Engineer: The target is a ubiquitin-like domain-containing protein from Nepetoideae: MEGRATTSGKSRLDQPLQHKTVVAIKSQDGDTAYYRVEREKKIGVLLSIYCKGRNIKKSDVTFIHDGVRIQPTKTFIQLGIKDGDEIDAMVHQNGGGYLC

The starting binder is a nanobody: QVQLVESGGGLVQAGGSLRLSCAVSGRTLSDFNMGWFRQAPGKEREFVAGIGRSVRDTYVADSAKGRFTISRDNAKNSVYLQMDSLKPEDTALYYCAADRSKNLLSLIRGRGNFYWGQGTQVTVSS

Structure prediction before any mutation:
Amino acid sequence: MEGRATTSGKSRLDQPLQHKTVVAIKSQDGDTAYYRVEREKKIGVLLSIYCKGRNIKKSDVTFIHDGVRIQPTKTFIQLGIKDGDEIDAMVHQNGGGYLC
Amino acid sequence: QVQLVESGGGLVQAGGSLRLSCAVSGRTLSDFNMGWFRQAPGKEREFVAGIGRSVRDTYVADSAKGRFTISRDNAKNSVYLQMDSLKPEDTALYYCAADRSKNLLSLIRGRGNFYWGQGTQVTVSS
């Protein structure tokens, strides 16, 4: 599942406060999903969209940015996630197969 | 010397289909993430769809989601954009772009030193 596109019509790529942000979530098997996000929004919505799109439970996945576990109640701004950043999705393997 | 040549554009009625092709020469396609962009008169060039070196690594812009499909054929050194359910607002000059970064982020952001083709015109009449 792909994330929501958030555009304000005309991109202002030369302005320092553009809120048009693209992030990637990379799974441990190498698959990558890409999302356009609003930086002021809480990241938990994105993580839920990712999990639903891959048919996995959030409790079975740890999301990491820059070596730090992501708290879903934080915004992208609060987490320091910038345009073009990657988030790692680490699916827990607890002795059984699962679908990613 | 990398060259990208788009083809497959034309005039089509709304609801119709077109398949765009981008032939890459000078380098193997497997070296690149590939993308399609479009530009309508008076508008900024916008990202349409991208495919990474892995064929599973794809992204389609919301305006084309569910209607356009990007694919690659490394043996033919070509990338394709299948465009279905075409609308008049899809009318634009379509460009192929090649990017050597590690994933699609640069293409999706429209930011990077890309190789560009010359474009192929798609015109959708109502």

How does it sit?

Analyst: Every structure and binding outcome here is computed, not measured. Numbering runs sequentially along each chain. The binder's CDR3 loop lies against the target's strands, with Leu104, Leu105 and Ile108 gathered around target Tyr34. Binder Lys102 and Arg109 form salt bridges with target Glu86 and Asp83, respectively, and CDR2 also reaches Tyr34.

Engineer: Take Leu104Ile/Leu105Ala. Binder Leu104 makes a backbone hydrogen bond to target Tyr34, and Leu105 covers target Val22, Val23, Ala24, Tyr34 and Gly84. Is this variant predicted to bind worse?

Analyst: Yes, it is predicted to bind worse, and no reliable pose emerges. Alanine probably leaves that hydrophobic patch underfilled, though either edit could contribute.

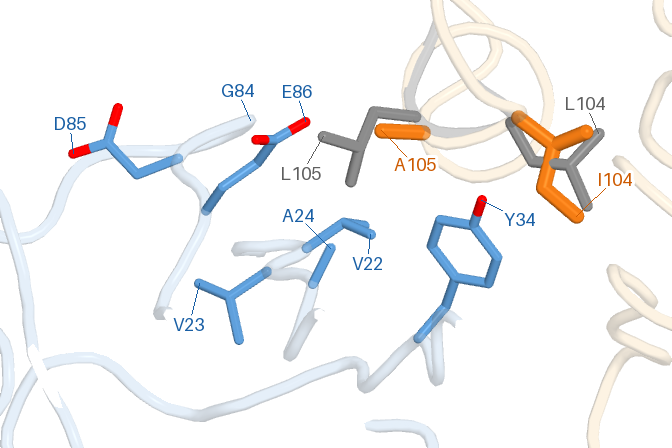
Leu104Ile/Leu105Ala on the earlier pose near target Val22, Ala24 and Tyr34, with old side chains gray, new ones orange and target residues blue. Each close-up shows one of several predicted models, with close polar atoms joined by dashes; the description keeps to bonds found in a majority of the models.

Engineer: In Arg56Asp/Thr58His/Arg111Phe, binder Arg56 grazes target Asp29 and Asp31, Thr58 grazes target Tyr34, and Arg111 has no steady partner. Is stronger binding predicted?

Analyst: No, predicted binding weakens, leaving the placement uncertain. An aspartate at 56 may repel the nearby target acids.

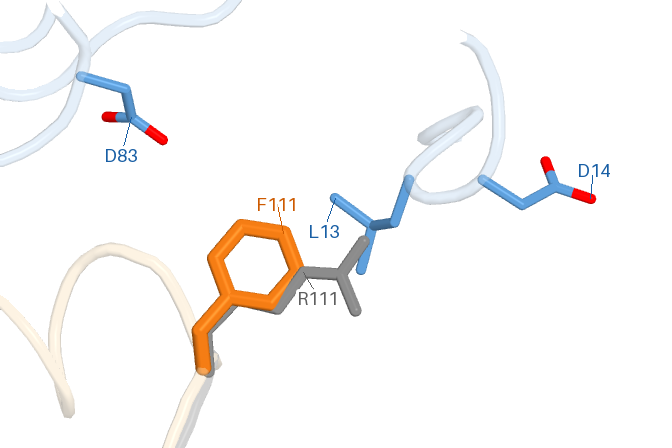
Arg111Phe on the earlier pose near target Leu13, Asp14 and Asp83.

Engineer: Does Asn103Trp/Leu104Val/Arg109Gln improve modelled binding? Binder Asn103 and Leu104 touch target Tyr34, Asn103 hydrogen-bonds to target Glu86, and Arg109 pairs with target Asp83.

Analyst: No, modelled binding is far worse, with no dependable pose. Losing both links to target acids while adding a bulky tryptophan may be responsible.

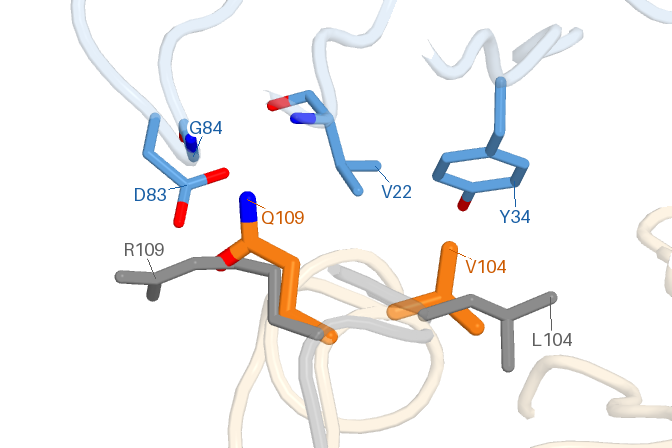
Leu104Val/Arg109Gln on the earlier pose near target Val22, Tyr34 and Asp83.

Engineer: Would Arg100Glu/Leu105Phe be worth keeping? Binder Arg100 has no stable contact, and Leu105 occupies the target's Val22 patch.

Analyst: Yes, predicted binding improves greatly, and this becomes the working design. Glu100 forms a salt bridge with target Lys10, which arginine would tend to repel, while Phe105 may fill the same patch more fully. The pose shifts: binder Phe37 meets target Leu13 and binder Ser54 bonds to target Asp31, while binder Asp57 leaves target Tyr34 and the Lys102 bridge opens. Neither edit can take sole credit.

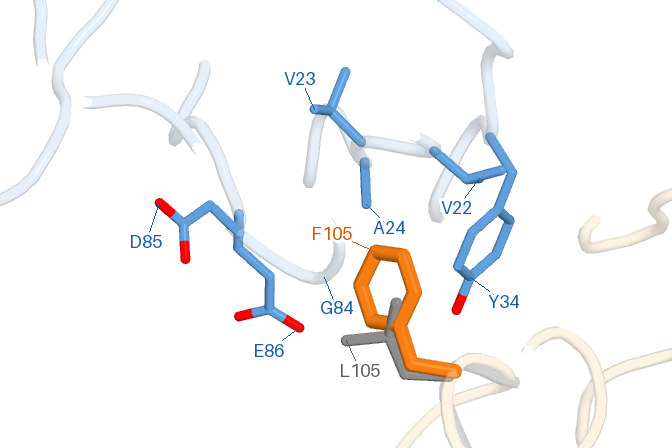
Leu105Phe near target Val22, Ala24, Tyr34 and Gly84, with the old binder laid onto the new pose.

Engineer: What is expected of Glu100Asp/Asn103Arg/Arg111His? Binder Glu100 pairs with target Lys10, Asn103 bonds to target Glu86, and Arg111 now bridges to target Asp14, also touching Gln15 and Leu17.

Analyst: Binding is expected to be much impaired relative to the working design. No pose is convincing, but the shorter aspartate and mostly neutral histidine could weaken both salt bridges.

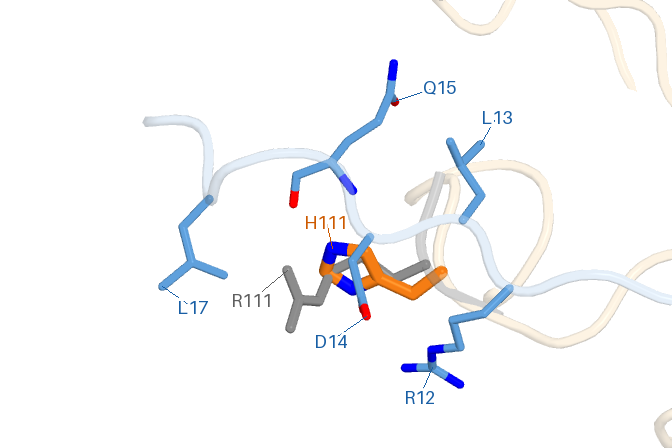
Arg111His on the earlier pose near target Asp14, Gln15 and Leu17.

Engineer: Is Glu100Tyr/Asn103Phe/Gly112Leu expected to bind worse? It changes the same partners of target Lys10 and Glu86, plus binder Gly112, which pairs backbone to backbone with target Leu13.

Analyst: Yes, far worse in the prediction, with no settled placement. The aromatics remove a charge and an amide, and leucine may crowd the backbone pairing.

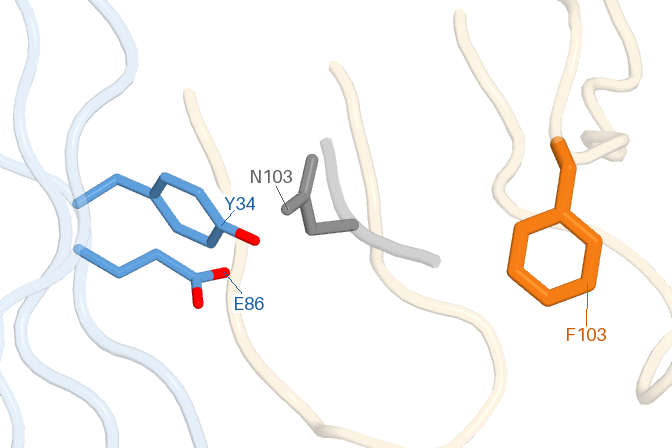
Asn103Phe on the earlier pose beside target Tyr34 and Glu86.

Engineer: Is Asp57Glu/Phe105Tyr/Phe114Ser predicted to bring stronger binding? Binder Asp57 touches target Asp31 and Thr32, Phe105 fills the hydrophobic patch, and Phe114 rests on target Leu13 while pairing with target Ser11's backbone.

Analyst: No, computed binding weakens sharply, and the pose is unresolved. Tyrosine's hydroxyl may be costly to bury, and serine would leave Leu13 less covered.

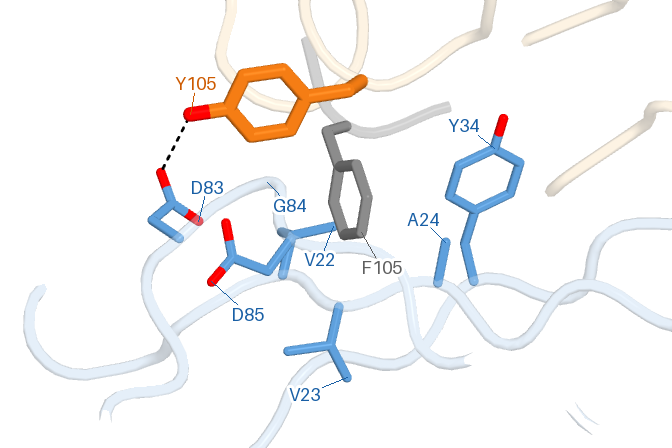
Phe105Tyr among target Val22, Ala24, Tyr34 and Gly84.

Engineer: Does Ser54Asp/Arg109Asn/Gly110Ile improve computed binding? Binder Ser54 bonds to target Asp31, Arg109 bridges to target Asp83, and Gly110 pairs with target Gln15's backbone.

Analyst: No, it makes predicted binding far worse, without a trustworthy pose. Plausible causes are an acid facing an acid, a lost salt bridge, and a branched side chain where glycine allows close approach.

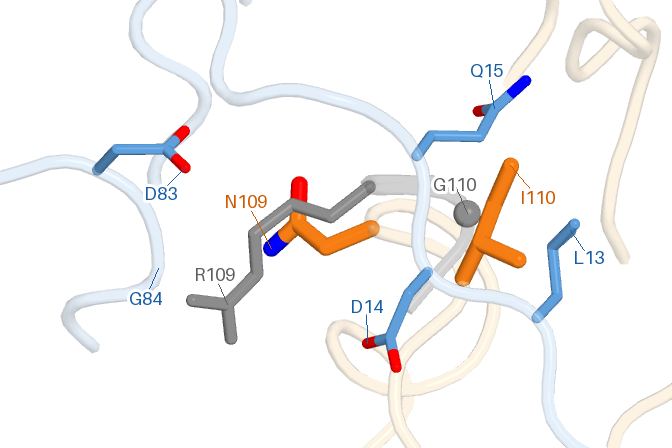
Arg109Asn/Gly110Ile on the earlier pose near target Gln15 and Asp83.

Engineer: Would Gly110Asn/Tyr115His be worth adopting? Binder Gly110 has that backbone bond, and Tyr115 lies against target Gly9 and Lys10.

Analyst: No, expected binding declines steeply. Neither new residue holds a contact, the pose moves, and the binder loses its bridges to target Lys10 and Asp14, along with Phe37's contact with target Leu13. This stretch of CDR3 seems to position its neighbours too.

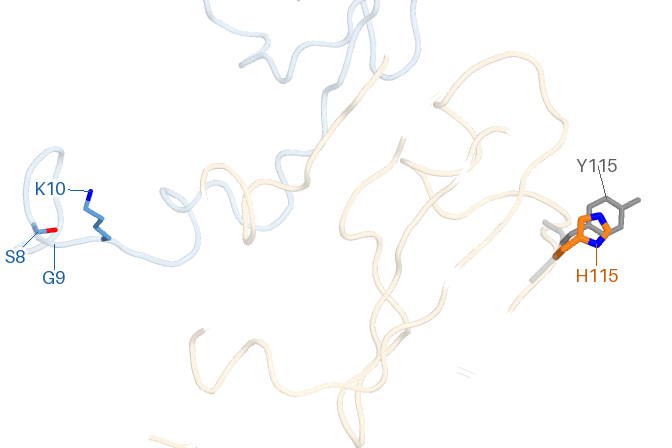
Tyr115His beside target Ser8, Gly9 and Lys10.

Engineer: Give me the outlook for Arg56Leu/Phe114Tyr/Tyr115Ser. Binder Arg56 bridges to target Asp31 near target Arg54, while the two rings cover target Leu13, Gly9 and Lys10.

Analyst: Predicted binding is far poorer, with no clear pose. Losing the bridge and the ring at 115 may outweigh any relief of repulsion between the arginines.

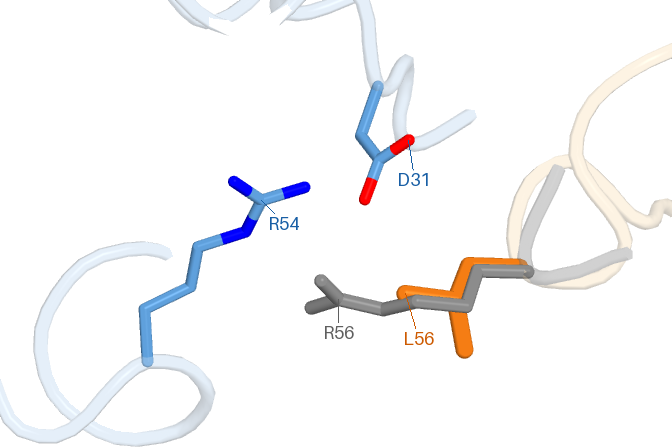
Arg56Leu on the earlier pose near target Asp31 and Arg54.

Engineer: Is Gly110Ser/Phe114Asn expected to bind worse? These binder positions pair with the backbone of target Gln15 and Ser11, and Phe114 also covers target Leu13.

Analyst: Yes, the prediction is much worse, and the binder finds no definite seat. Backbone bonds could survive substitution in principle, so glycine's flexibility or the ring's packing may be what supports them.

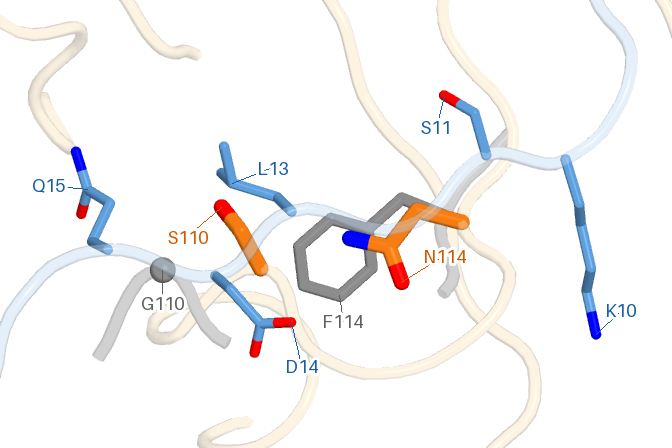
Gly110Ser/Phe114Asn on the earlier pose near target Ser11, Leu13 and Gln15.

Engineer: Is Leu104Met/Arg109Leu/Asn113Asp expected to give stronger binding? Binder Leu104 contacts target Tyr34, Arg109 bridges to target Asp83, and Asn113 leans on target Arg12.

Analyst: Yes, stronger binding is predicted, and this becomes the working design. Met104 keeps the packing and backbone bond with Tyr34, Leu109 rests against target Val22 and Asp83, and Asp113 bridges to Arg12 while touching target Lys10. Binder Ile108 also gains a backbone bond to target Arg36. The new charge pair and hydrophobic contact may together repay the lost bridge.

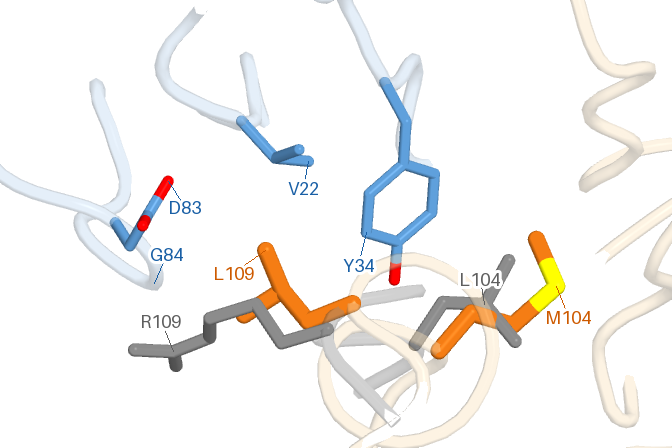
Leu104Met/Arg109Leu near target Val22, Tyr34 and Asp83.

Engineer: Does Tyr59Asn/Tyr115Gln improve predicted binding? Binder Tyr59 touches target Tyr34, and Tyr115 touches target Gly9 and Lys10.

Analyst: No, modelled binding is far worse. Asn59 adds hydrogen bonds to target Arg36 and the Tyr34 backbone, but Gln115 has no lasting contact, and binder Glu100 loses Lys10. The ring at 115 may help hold that lysine in place for its salt bridge.

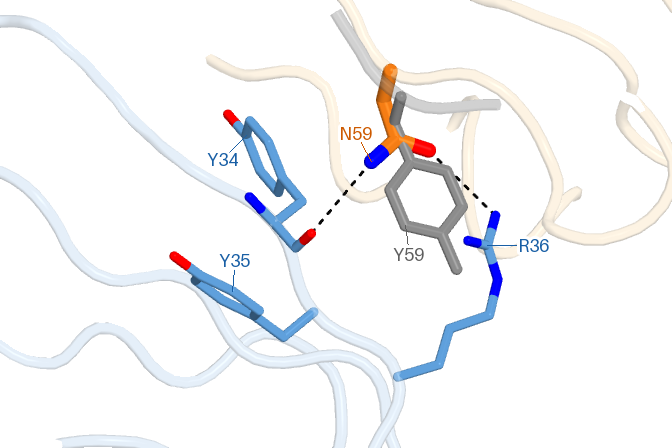
Tyr59Asn beside target Tyr34, Tyr35 and Arg36.

Engineer: Would Tyr59Pro/Ile108Leu be worth keeping? Both binder residues touch target Tyr34, and Ile108 also meets target Val22 and Arg36.

Analyst: No, predicted binding declines. Leu108 keeps those contacts, but Pro59 only brushes Tyr34, and binder Asp57 lets go of target Thr32. Proline may disturb CDR2 more than new contacts elsewhere can offset.

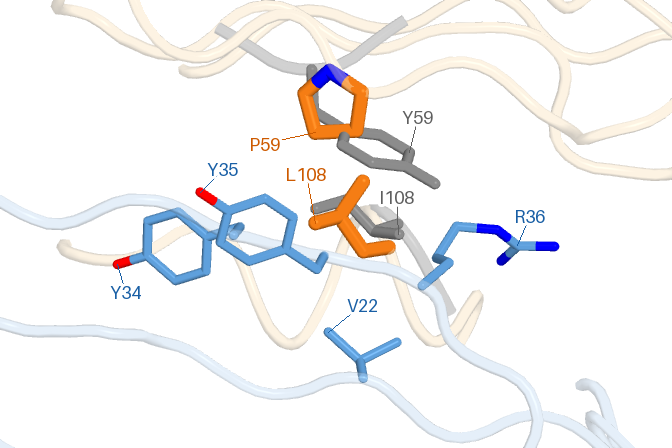
Tyr59Pro/Ile108Leu near target Val22, Tyr34 and Arg36.

Engineer: What is the forecast for Asp57Ile/Phe105Ile/Gly112Arg? Binder Asp57 bonds to target Thr32's backbone, Phe105 spans the patch from target Val22 to Glu86, and Gly112 pairs with target Leu13.

Analyst: Binding is expected to be severely impaired, with no credible pose. Branched isoleucine may fit the patch less well than a flat ring, and arginine may obstruct the backbone pairing.

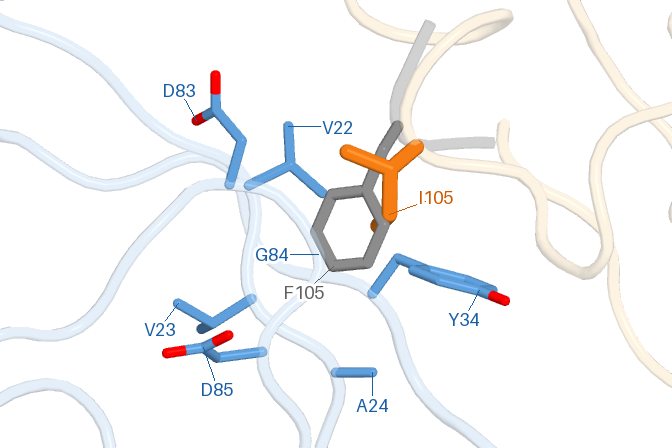
Phe105Ile among target Val22, Ala24, Tyr34 and Gly84.

Engineer: Is Met104Leu/Leu109Val/Asp113Tyr expected to bind worse? Binder Met104 touches target Tyr34, Leu109 touches target Val22 and Asp83, and Asp113 bridges to target Arg12.

Analyst: Yes, far worse by prediction, and its placement is unclear. Leucine serves at 104 in earlier working designs, so suspicion falls more on the lost charge or valine's shorter reach.

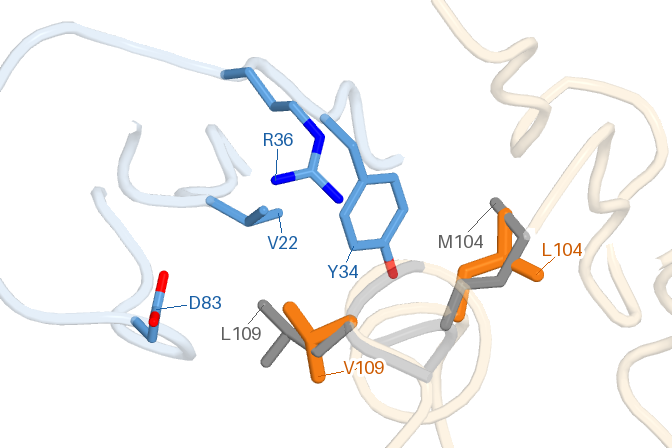
Met104Leu/Leu109Val on the earlier pose near target Val22, Tyr34 and Asp83.

Engineer: Does Ile108Val/Gly110Ile strengthen predicted binding? Binder Ile108 lies against target Val22 and Tyr34, and Gly110 pairs with target Gln15.

Analyst: No, computed binding weakens greatly, with no firm pose. Valine trims the hydrophobic contact, and isoleucine may resist the backbone shape glycine adopts.

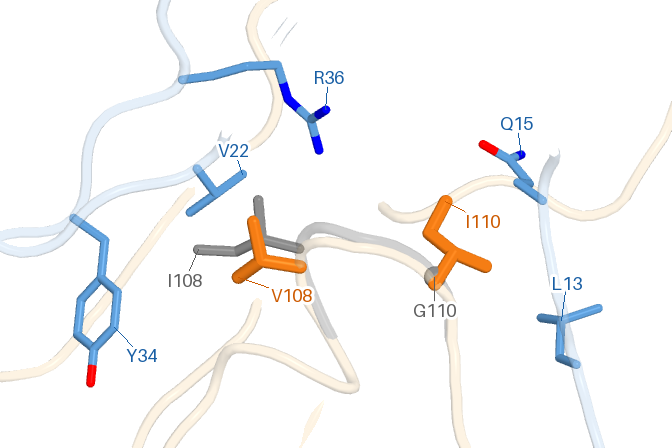
Ile108Val/Gly110Ile near target Gln15, Val22 and Tyr34.

Engineer: Does Met104Ile/Leu109Arg/Gly110Ser improve modelled binding? Their current target partners include Tyr34, Val22 and Gln15, respectively.

Analyst: No, expected binding is far worse, and no pose is secure. Arg109 is tolerated in earlier working designs, which points toward the lost glycine or branching near the backbone at 104.

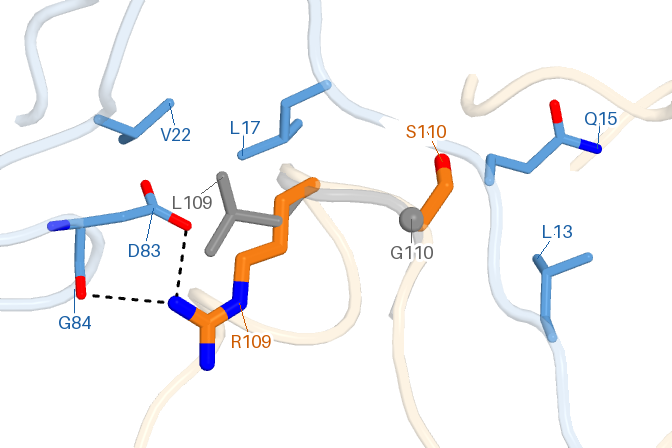
Leu109Arg/Gly110Ser near target Gln15, Val22 and Asp83.

Engineer: Would Ile108Val/Arg111Ala/Asp113Gln be worth adopting? Binder Ile108 covers target Val22 and Tyr34, Arg111 bonds to target Gln15's backbone, and Asp113 pairs with target Arg12.

Analyst: No, predicted binding falls steeply. Without a reliable pose the cause is uncertain, but packing, a hydrogen bond and a salt bridge could all suffer together.

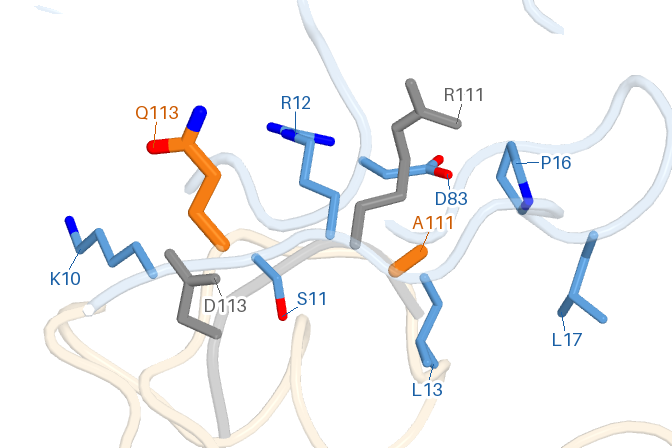
Arg111Ala/Asp113Gln near target Lys10, Arg12 and Leu17.

Engineer: Which design comes out best overall?

Analyst: The one carrying Arg100Glu/Leu104Met/Leu105Phe/Arg109Leu/Asn113Asp, with a confidently modelled interface and far better predicted binding than the start: QVQLVESGGGLVQAGGSLRLSCAVSGRTLSDFNMGWFRQAPGKEREFVAGIGRSVRDTYVADSAKGRFTISRDNAKNSVYLQMDSLKPEDTALYYCAADESKNMFSLILGRGDFYWGQGTQVTVSS

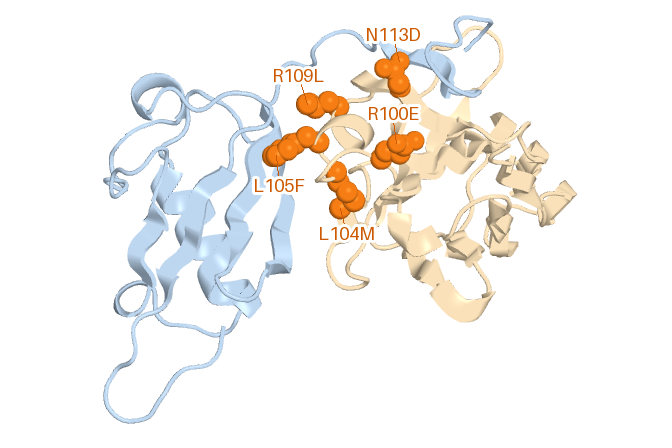
The whole final complex, with the target pale blue, the binder pale orange and side chains that differ from the start as orange spheres.

Engineer: What does this target want from a binder?

Analyst: The predictions favor a CDR3 that grips two surfaces, although edits always come in groups, so individual roles are inferred. Around target Val22 and Tyr34, they favor hydrophobic binder residues: Met104, Phe105, Ile108 and Leu109, supported by Tyr59 from CDR2.

Along target Gly9 to Gln15, they favor backbone pairing through binder Gly110, Gly112 and Phe114, with acids at 100 and 113 facing target Lys10 and Arg12. Binder Phe37, Phe114 and Trp116 cover target Leu13, and binder Tyr115 lies over target Gly9 and Lys10.

They argue against replacing either glycine, giving up the rings at 114 and 115, removing those acids, shortening 108 or 109, or making 105 smaller or more polar.